The target is a peptidase inhibitor family I36 protein from Streptomyces, possibly a single domain of it.

Target sequence: MSALVAGAIIAPSSASAGPSCSYPLCSTTWNASSYSALVSHDWCDGNNGPCSGSQSKWLSPNESTAGTGDWDTFRVDAGWCYKVTWYTLNQNLQYVPYWWSTYDQVGKGNLWKKVSNNELAKITSQSTSHC

Starting minibinder: QLTISEILAIVKKGAKKAGAINESFLKKAINSKGKVRVHVEDEDDPDESYDVVAYRDGNYLYIKIDYNDGDSNQFRLPV

Every structure and effect on binding here is a model's prediction, presumably a reasonable guess, and none has been measured.

## Leu2, Ser72 and Arg76

What happens when the binder takes Leu2→Phe, Ser72→Glu and Arg76→Ala? Predicted affinity falls sharply, and the starting sequence remains the working design.

Originally, Leu2 rests on target Tyr98. In the binder's fourth strand, Ser72 and Arg76 form backbone hydrogen bonds with target Thr102 and Tyr98, respectively. The serine side chain also bonds to that threonine, while the arginine lies against target Trp100. Alanine would offer that ring little cover, but the model cannot place this design reliably, and any of the changes could be responsible.

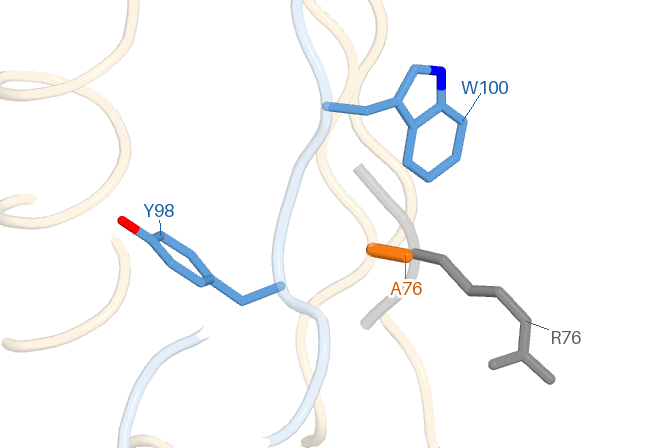
Arg76→Ala beside target Tyr98 and Trp100, with the old side chain gray, the new one orange and target residues blue. Dashes in these pictures mark polar contacts in a single prediction; a bond that most other predictions lack is treated as absent in the text.

## Gly14 and Ser72

How does the binder fare with Gly14→Ala and Ser72→Gln? It is much less likely to bind, by the model.

Gly14, in the first helix, only grazes target Trp99 and Ser101. An added methyl might crowd them, or glutamine might be too long to reproduce serine's hydrogen bond to target Thr102. No dependable complex emerges to tell these ideas apart.

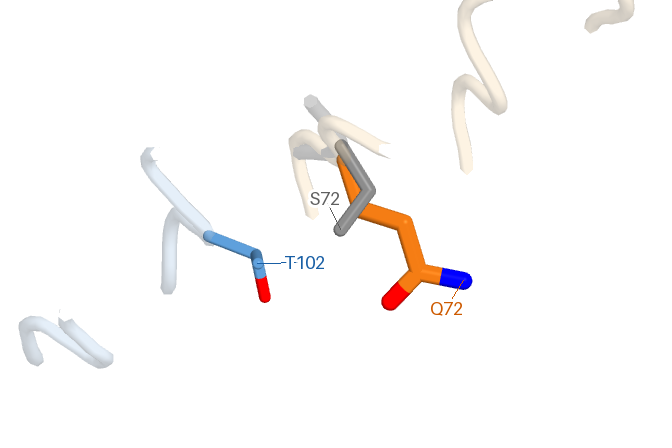
Ser72→Gln near target Thr102, with the variant laid onto the earlier design's pose.

## Leu2, Ser72 and Asn73

What do Leu2→Met, Ser72→Tyr and Asn73→Gln do together? Predicted binding is greatly reduced.

The binder's Ser72 and Asn73 use short polar side chains to hydrogen-bond with target Thr102 and Ser101. Longer ones may fit poorly there, though the new binding arrangement is uncertain and replacing the leucine against target Tyr98 could also matter.

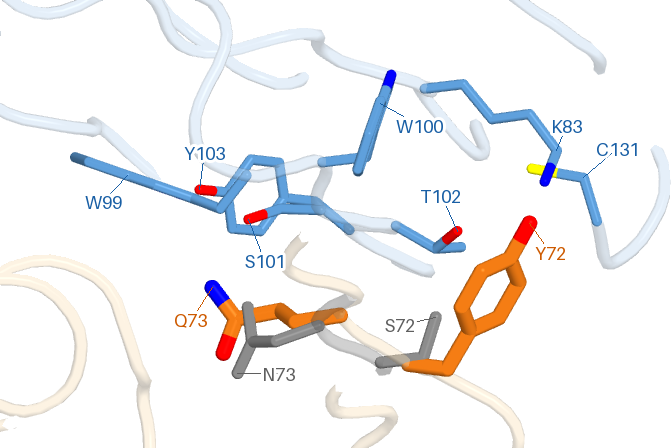
Ser72→Tyr and Asn73→Gln overlaid on the earlier pose, with target residues including Trp99, Ser101 and Thr102.

## Asn73

What about Asn73→Asp on its own? Predicted affinity rises sharply, and this becomes the working design.

Asparagine hydrogen-bonds to target Ser101, whereas aspartate both bonds to and sits against target Trp99. A carboxylate is a good acceptor for tryptophan's ring NH, which plausibly explains the gain.

The binder also shifts. Its Leu2 moves from target Tyr98 to target Ile9, and its Ile10 and Lys13 meet target Pro12. Meanwhile, its Gln74 stops packing against target Trp100, and its Pro78 leaves target Tyr98.

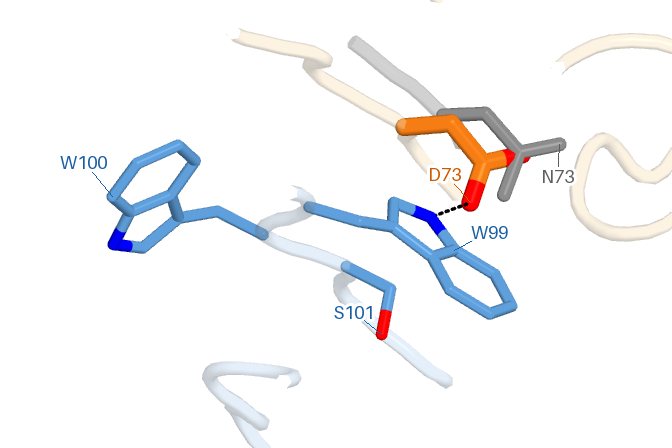
Asn73→Asp with target Trp99, Trp100 and Ser101.

## Asn22 and Lys27

How does the model respond to Asn22→Asp and Lys27→Gln? Predicted binding is improved, and both changes carry forward.

Position 22 lies in a binder loop and position 27 in the second helix, and neither keeps a contact with the target before or after. The binder becomes more negative, but the contacts do not explain the improvement.

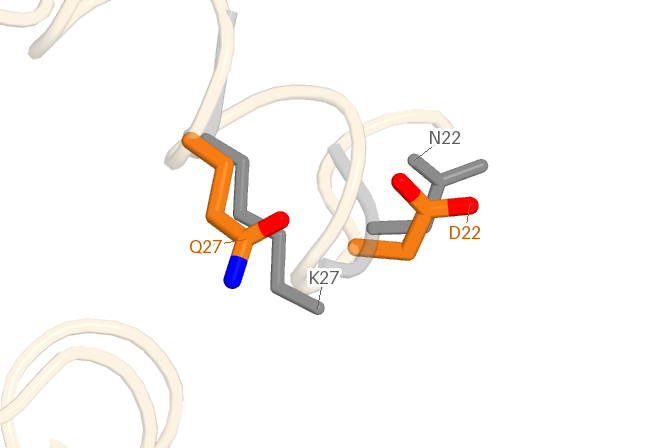
Asn22→Asp and Lys27→Gln, with no target residue close enough to draw.

## Glu43, Gln74 and Phe75

What comes of Glu43→Asp, Gln74→Gly and Phe75→Met? The combination is expected to hurt binding badly.

Loop position 43 stays out of the interface. In the fourth strand, Gly74 keeps the backbone bond to target Trp100, while Met75 touches target Trp99 without phenylalanine's additional reach to target Tyr98. The binder repositions, losing Asp73's hydrogen bond to target Trp99 and Asp69's salt bridge to target Lys108. Glycine's flexibility and the missing aromatic ring may both loosen the strand's fit.

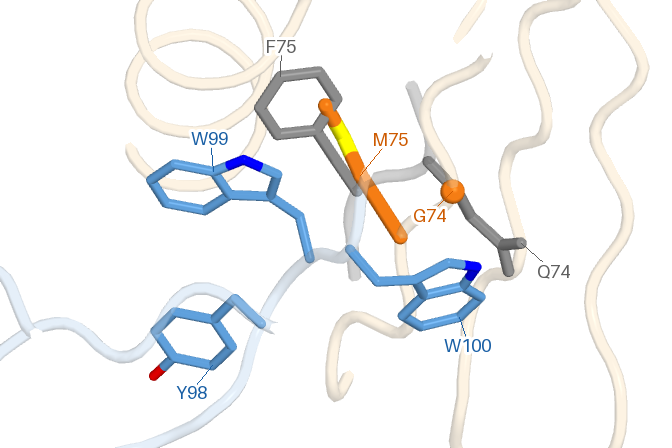
Gln74→Gly and Phe75→Met alongside target Tyr98, Trp99 and Trp100.

## Ile10 and Val38

Where do Ile10→Leu and Val38→Lys take the design? Predicted affinity drops steeply.

In the first helix, Leu10 keeps isoleucine's contact with target Tyr98 but trades target Ala11 for target Pro12. Position 38, in the first strand, has no lasting target contact either way. Altered helix packing could be the cause, as could losing a strand-friendly valine from the binder's own fold.

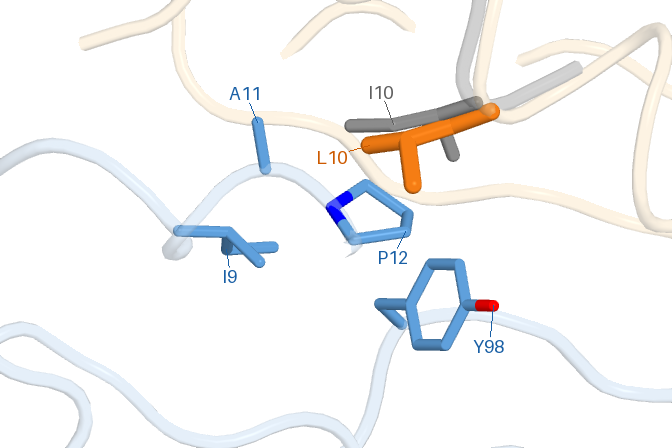
Ile10→Leu among target Ile9, Ala11, Pro12 and Tyr98.

## Thr3, Ala20 and Ser49

What is the effect of Thr3→Ser, Ala20→Pro and Ser49→Thr? The binder is more likely to bind, by the model, and all three join the working design.

None of these positions steadily touches the target, before or after, so contacts offer no explanation. Proline may stiffen the loop at 20, and threonine may suit the second strand at 49, but neither effect can be separated from the loop change at 3.

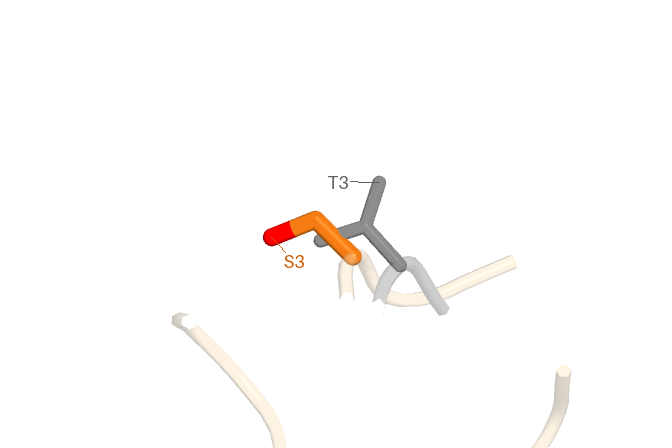
Thr3→Ser, with no target residue near enough to show.

## Leu2, Asp71 and Ser72

How do Leu2→Ile, Asp71→Ala and Ser72→Thr play out? Predicted affinity falls, so the working design stays as it is.

The binder's Ile2 still meets target Ile9, and its Thr72 keeps the backbone pairing with target Thr102. However, serine's side-chain bond to that residue disappears, as does Asp71's bond to the backbone of target Asp104. New hydrogen bonds elsewhere, including those from binder Lys16 and Asp73 to target Ser101, apparently do not compensate.

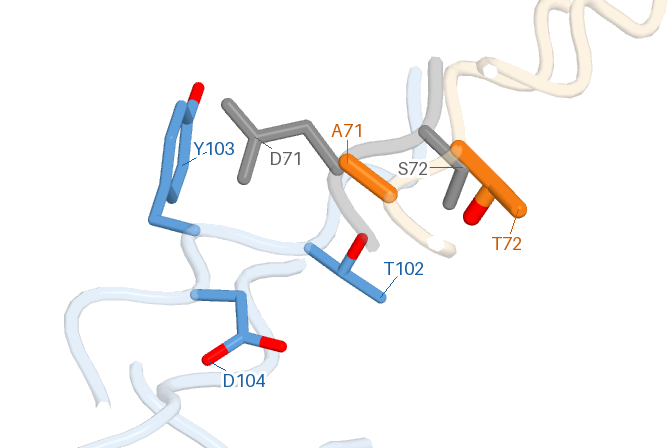
Ser72→Thr and Asp71→Ala next to target Thr102, Tyr103 and Asp104.

## Ser5

What does Ser5→Ala do? Predicted binding is essentially unchanged, and the working design keeps serine.

This position in the first helix has no persistent target contact with either side chain. Alanine generally suits helices, but that brings no evident advantage here.

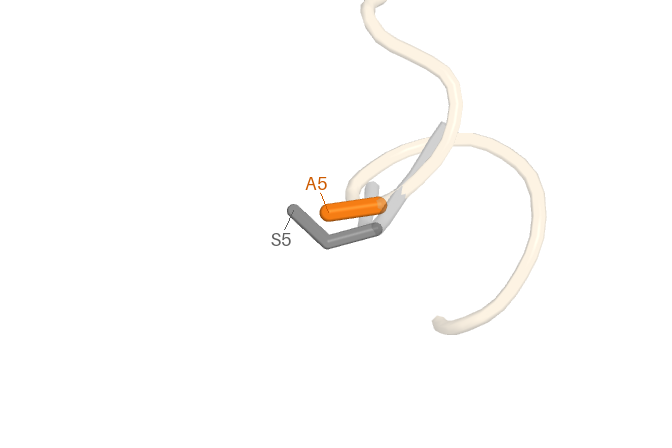
Ser5→Ala, with no target residue within drawing distance.

## Asp73

How does Asp73→Glu compare? Predicted affinity falls a long way.

The binder's aspartate nestles against target Trp99 and hydrogen-bonds to it, whereas the glutamate version has no reliable placement. Glutamate keeps the charge and adds just a methylene group, so negative charge alone is evidently insufficient. The site seems to need the carboxylate at aspartate's shorter reach.

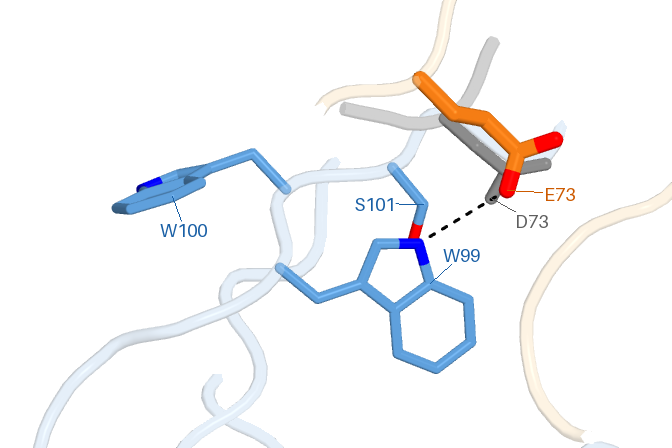
Asp73→Glu beside target Trp99, Trp100 and Ser101.

## Gly70 and Asp71

What follows from Gly70→Met and Asp71→Met? By the model, binding becomes far less likely.

At the start of the fourth strand, Met70 only brushes the target, much as glycine does. Met71 leans on target Asp104 but loses aspartate's hydrogen bond to its backbone. Although binder Lys16 gains contacts, binder Leu2 leaves target Ile9, and binder Ile10 leaves target Ala11 and Pro12. Long, greasy side chains may be a poor match for this polar end of the interface.

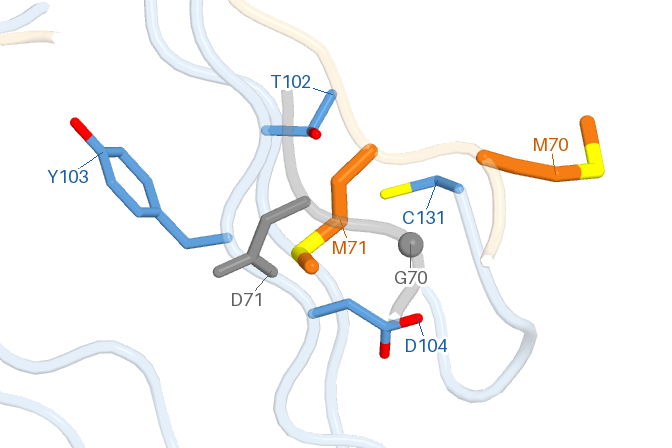
Gly70→Met and Asp71→Met with target Thr102, Tyr103, Asp104 and Cys131.

## Phe75

What happens with Phe75→Tyr alone? Predicted binding is strongly reduced.

In the working design, phenylalanine sits against target Trp99. Tyrosine keeps that contact and adds target Tyr98, yet the salt bridge from binder Lys13 to target Glu119 is lost. The added hydroxyl may be awkward to accommodate among these rings, disturbing the fit nearby. Touching more of the target does not guarantee a better prediction.

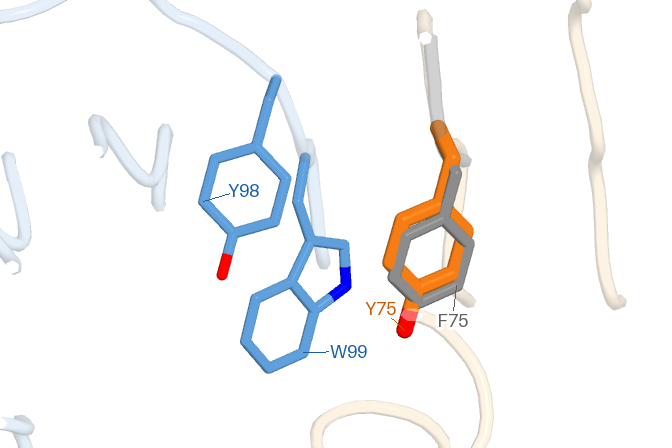
Phe75→Tyr against target Tyr98 and Trp99.

## Val52 and Phe75

How does the pairing of Val52→Ile and Phe75→Met fare? It is expected to hurt binding.

Position 52, in the second strand, remains without a steady target contact, and Met75 still meets target Trp99. The binder shifts, however: its Ile10 moves from target Ala11 and Pro12 to that tryptophan, and its Leu2 loses target Ile9. Flexible methionine may hold the arrangement less well than a flat ring, although Ile52 could contribute.

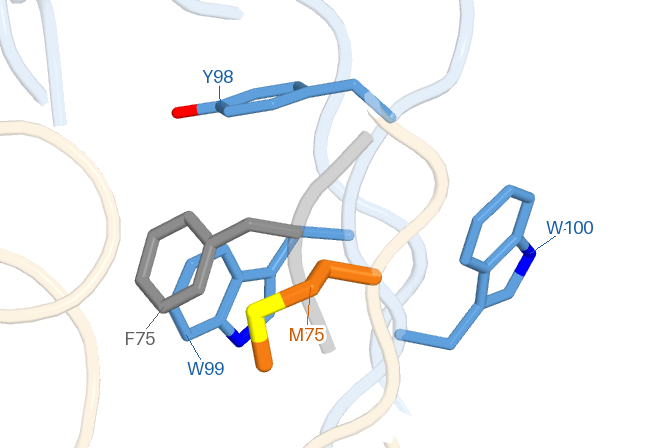
Phe75→Met near target Tyr98, Trp99 and Trp100.

## Asp69 and Ser72

What do Asp69→Ile and Ser72→Asn bring? Predicted affinity goes down.

Isoleucine in the binder's loop cannot replace aspartate's salt bridge to target Lys108, and only skims the surface. Asn72 preserves the backbone pairing with target Thr102 but lacks serine's side-chain bond. Binder Asp71 also loses its bond to target Asp104. These polar losses probably outweigh the new contacts made by binder Lys16.

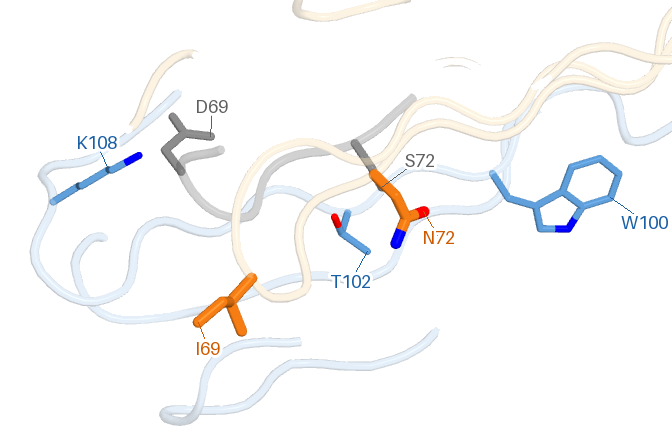
Ser72→Asn and Asp69→Ile with target Trp100, Thr102 and Lys108.

## Gly70 and Phe75

What does the model make of Gly70→Thr and Phe75→Leu? It finds this design much less likely to bind.

Before the changes, Gly70 lightly touches target Thr102 and Asp104, and Phe75 lies on target Trp99. Afterward, the complex is too uncertain to read. Threonine may restrict a backbone shape that glycine allows, or leucine may be a poor substitute for aromatic packing.

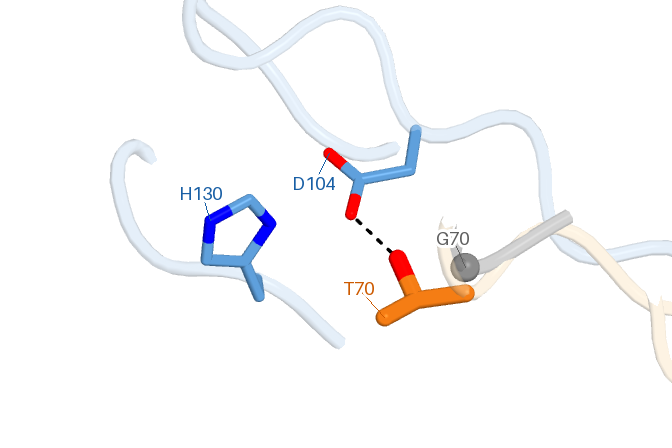
Gly70→Thr near target Asp104 and His130.

## Phe75 and Leu77

Where do Phe75→Ile and Leu77→Pro lead? Predicted affinity drops heavily.

The original side chains rest against target Trp99 and Tyr98, respectively. Isoleucine removes an aromatic ring, while proline lacks a backbone NH and tends to distort strands, here right beside binder Arg76 and its backbone bond to the target. Both are plausible causes, but there is no trustworthy modelled complex to check.

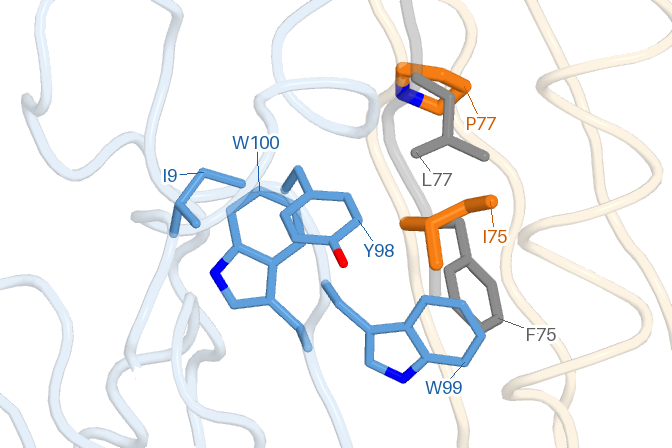
Phe75→Ile and Leu77→Pro among target Ile9, Tyr98, Trp99 and Trp100.

## Tyr60 and Ser72

What results from Tyr60→Leu and Ser72→Tyr? Predicted binding is much reduced.

Tyr60, in the binder's third strand, touches target Ala6 and hydrogen-bonds to the backbone of target Gly7, a bond that leucine's side chain cannot make. Tyrosine at 72 may also be too bulky beside target Thr102. The model settles on no convincing arrangement, leaving each change's share unknown.

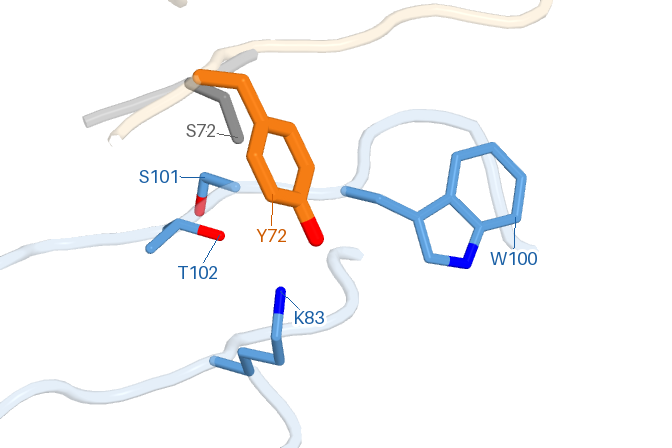
Ser72→Tyr laid onto the earlier pose, with target Lys83, Trp100, Ser101 and Thr102.

## What this target wants

The best design overall is: QLSISEILAIVKKGAKKAGPIDESFLQKAINSKGKVRVHVEDEDDPDETYDVVAYRDGNYLYIKIDYNDGDSDQFRLPV

It carries Thr3→Ser, Ala20→Pro, Asn22→Asp, Lys27→Gln, Ser49→Thr and Asn73→Asp, and its predicted binding is greatly improved over the start, with a confidently modelled interface.

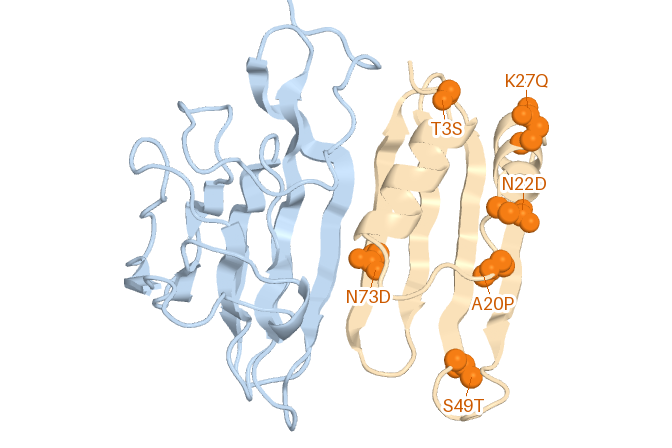
The whole final complex, with the target pale blue, the binder pale orange and side chains that differ from the start as orange spheres.

The predictions favor a binder that pairs its fourth strand with the target's strand, joining the backbones of binder Ser72, Gln74 and Arg76 to target Thr102, Trp100 and Tyr98. The clearest side-chain preferences, each tested by single changes, face target Trp99: aspartate at binder position 73 over asparagine or glutamate, and phenylalanine at 75 over tyrosine. Designs with methionine, leucine or isoleucine at 75 also lose predicted affinity, though they carry other changes.

At the polar end, the predictions favor keeping binder Asp69 for target Lys108, binder Asp71 for the backbone of target Asp104, and the small Gly70 and Ser72 beside them. Every design replacing Ser72 fares worse in the model, especially with glutamate, glutamine or tyrosine, although none changes it alone.

Around the strand, the favored design uses hydrophobic Leu2, Ile10, Tyr60, Leu77 and Pro78 to cover the target's Ala6 to Pro12 loop and its Tyr98, while binder Lys13 reaches target Ser116 and Glu119. Changes outside the interface can raise predicted affinity too, for reasons the contacts leave open. The predictions argue against extra bulk at binder positions 72 and 73 and against hydrophobic replacements for the interface aspartates, and, more tentatively, against introducing glycine or proline into the pairing strand.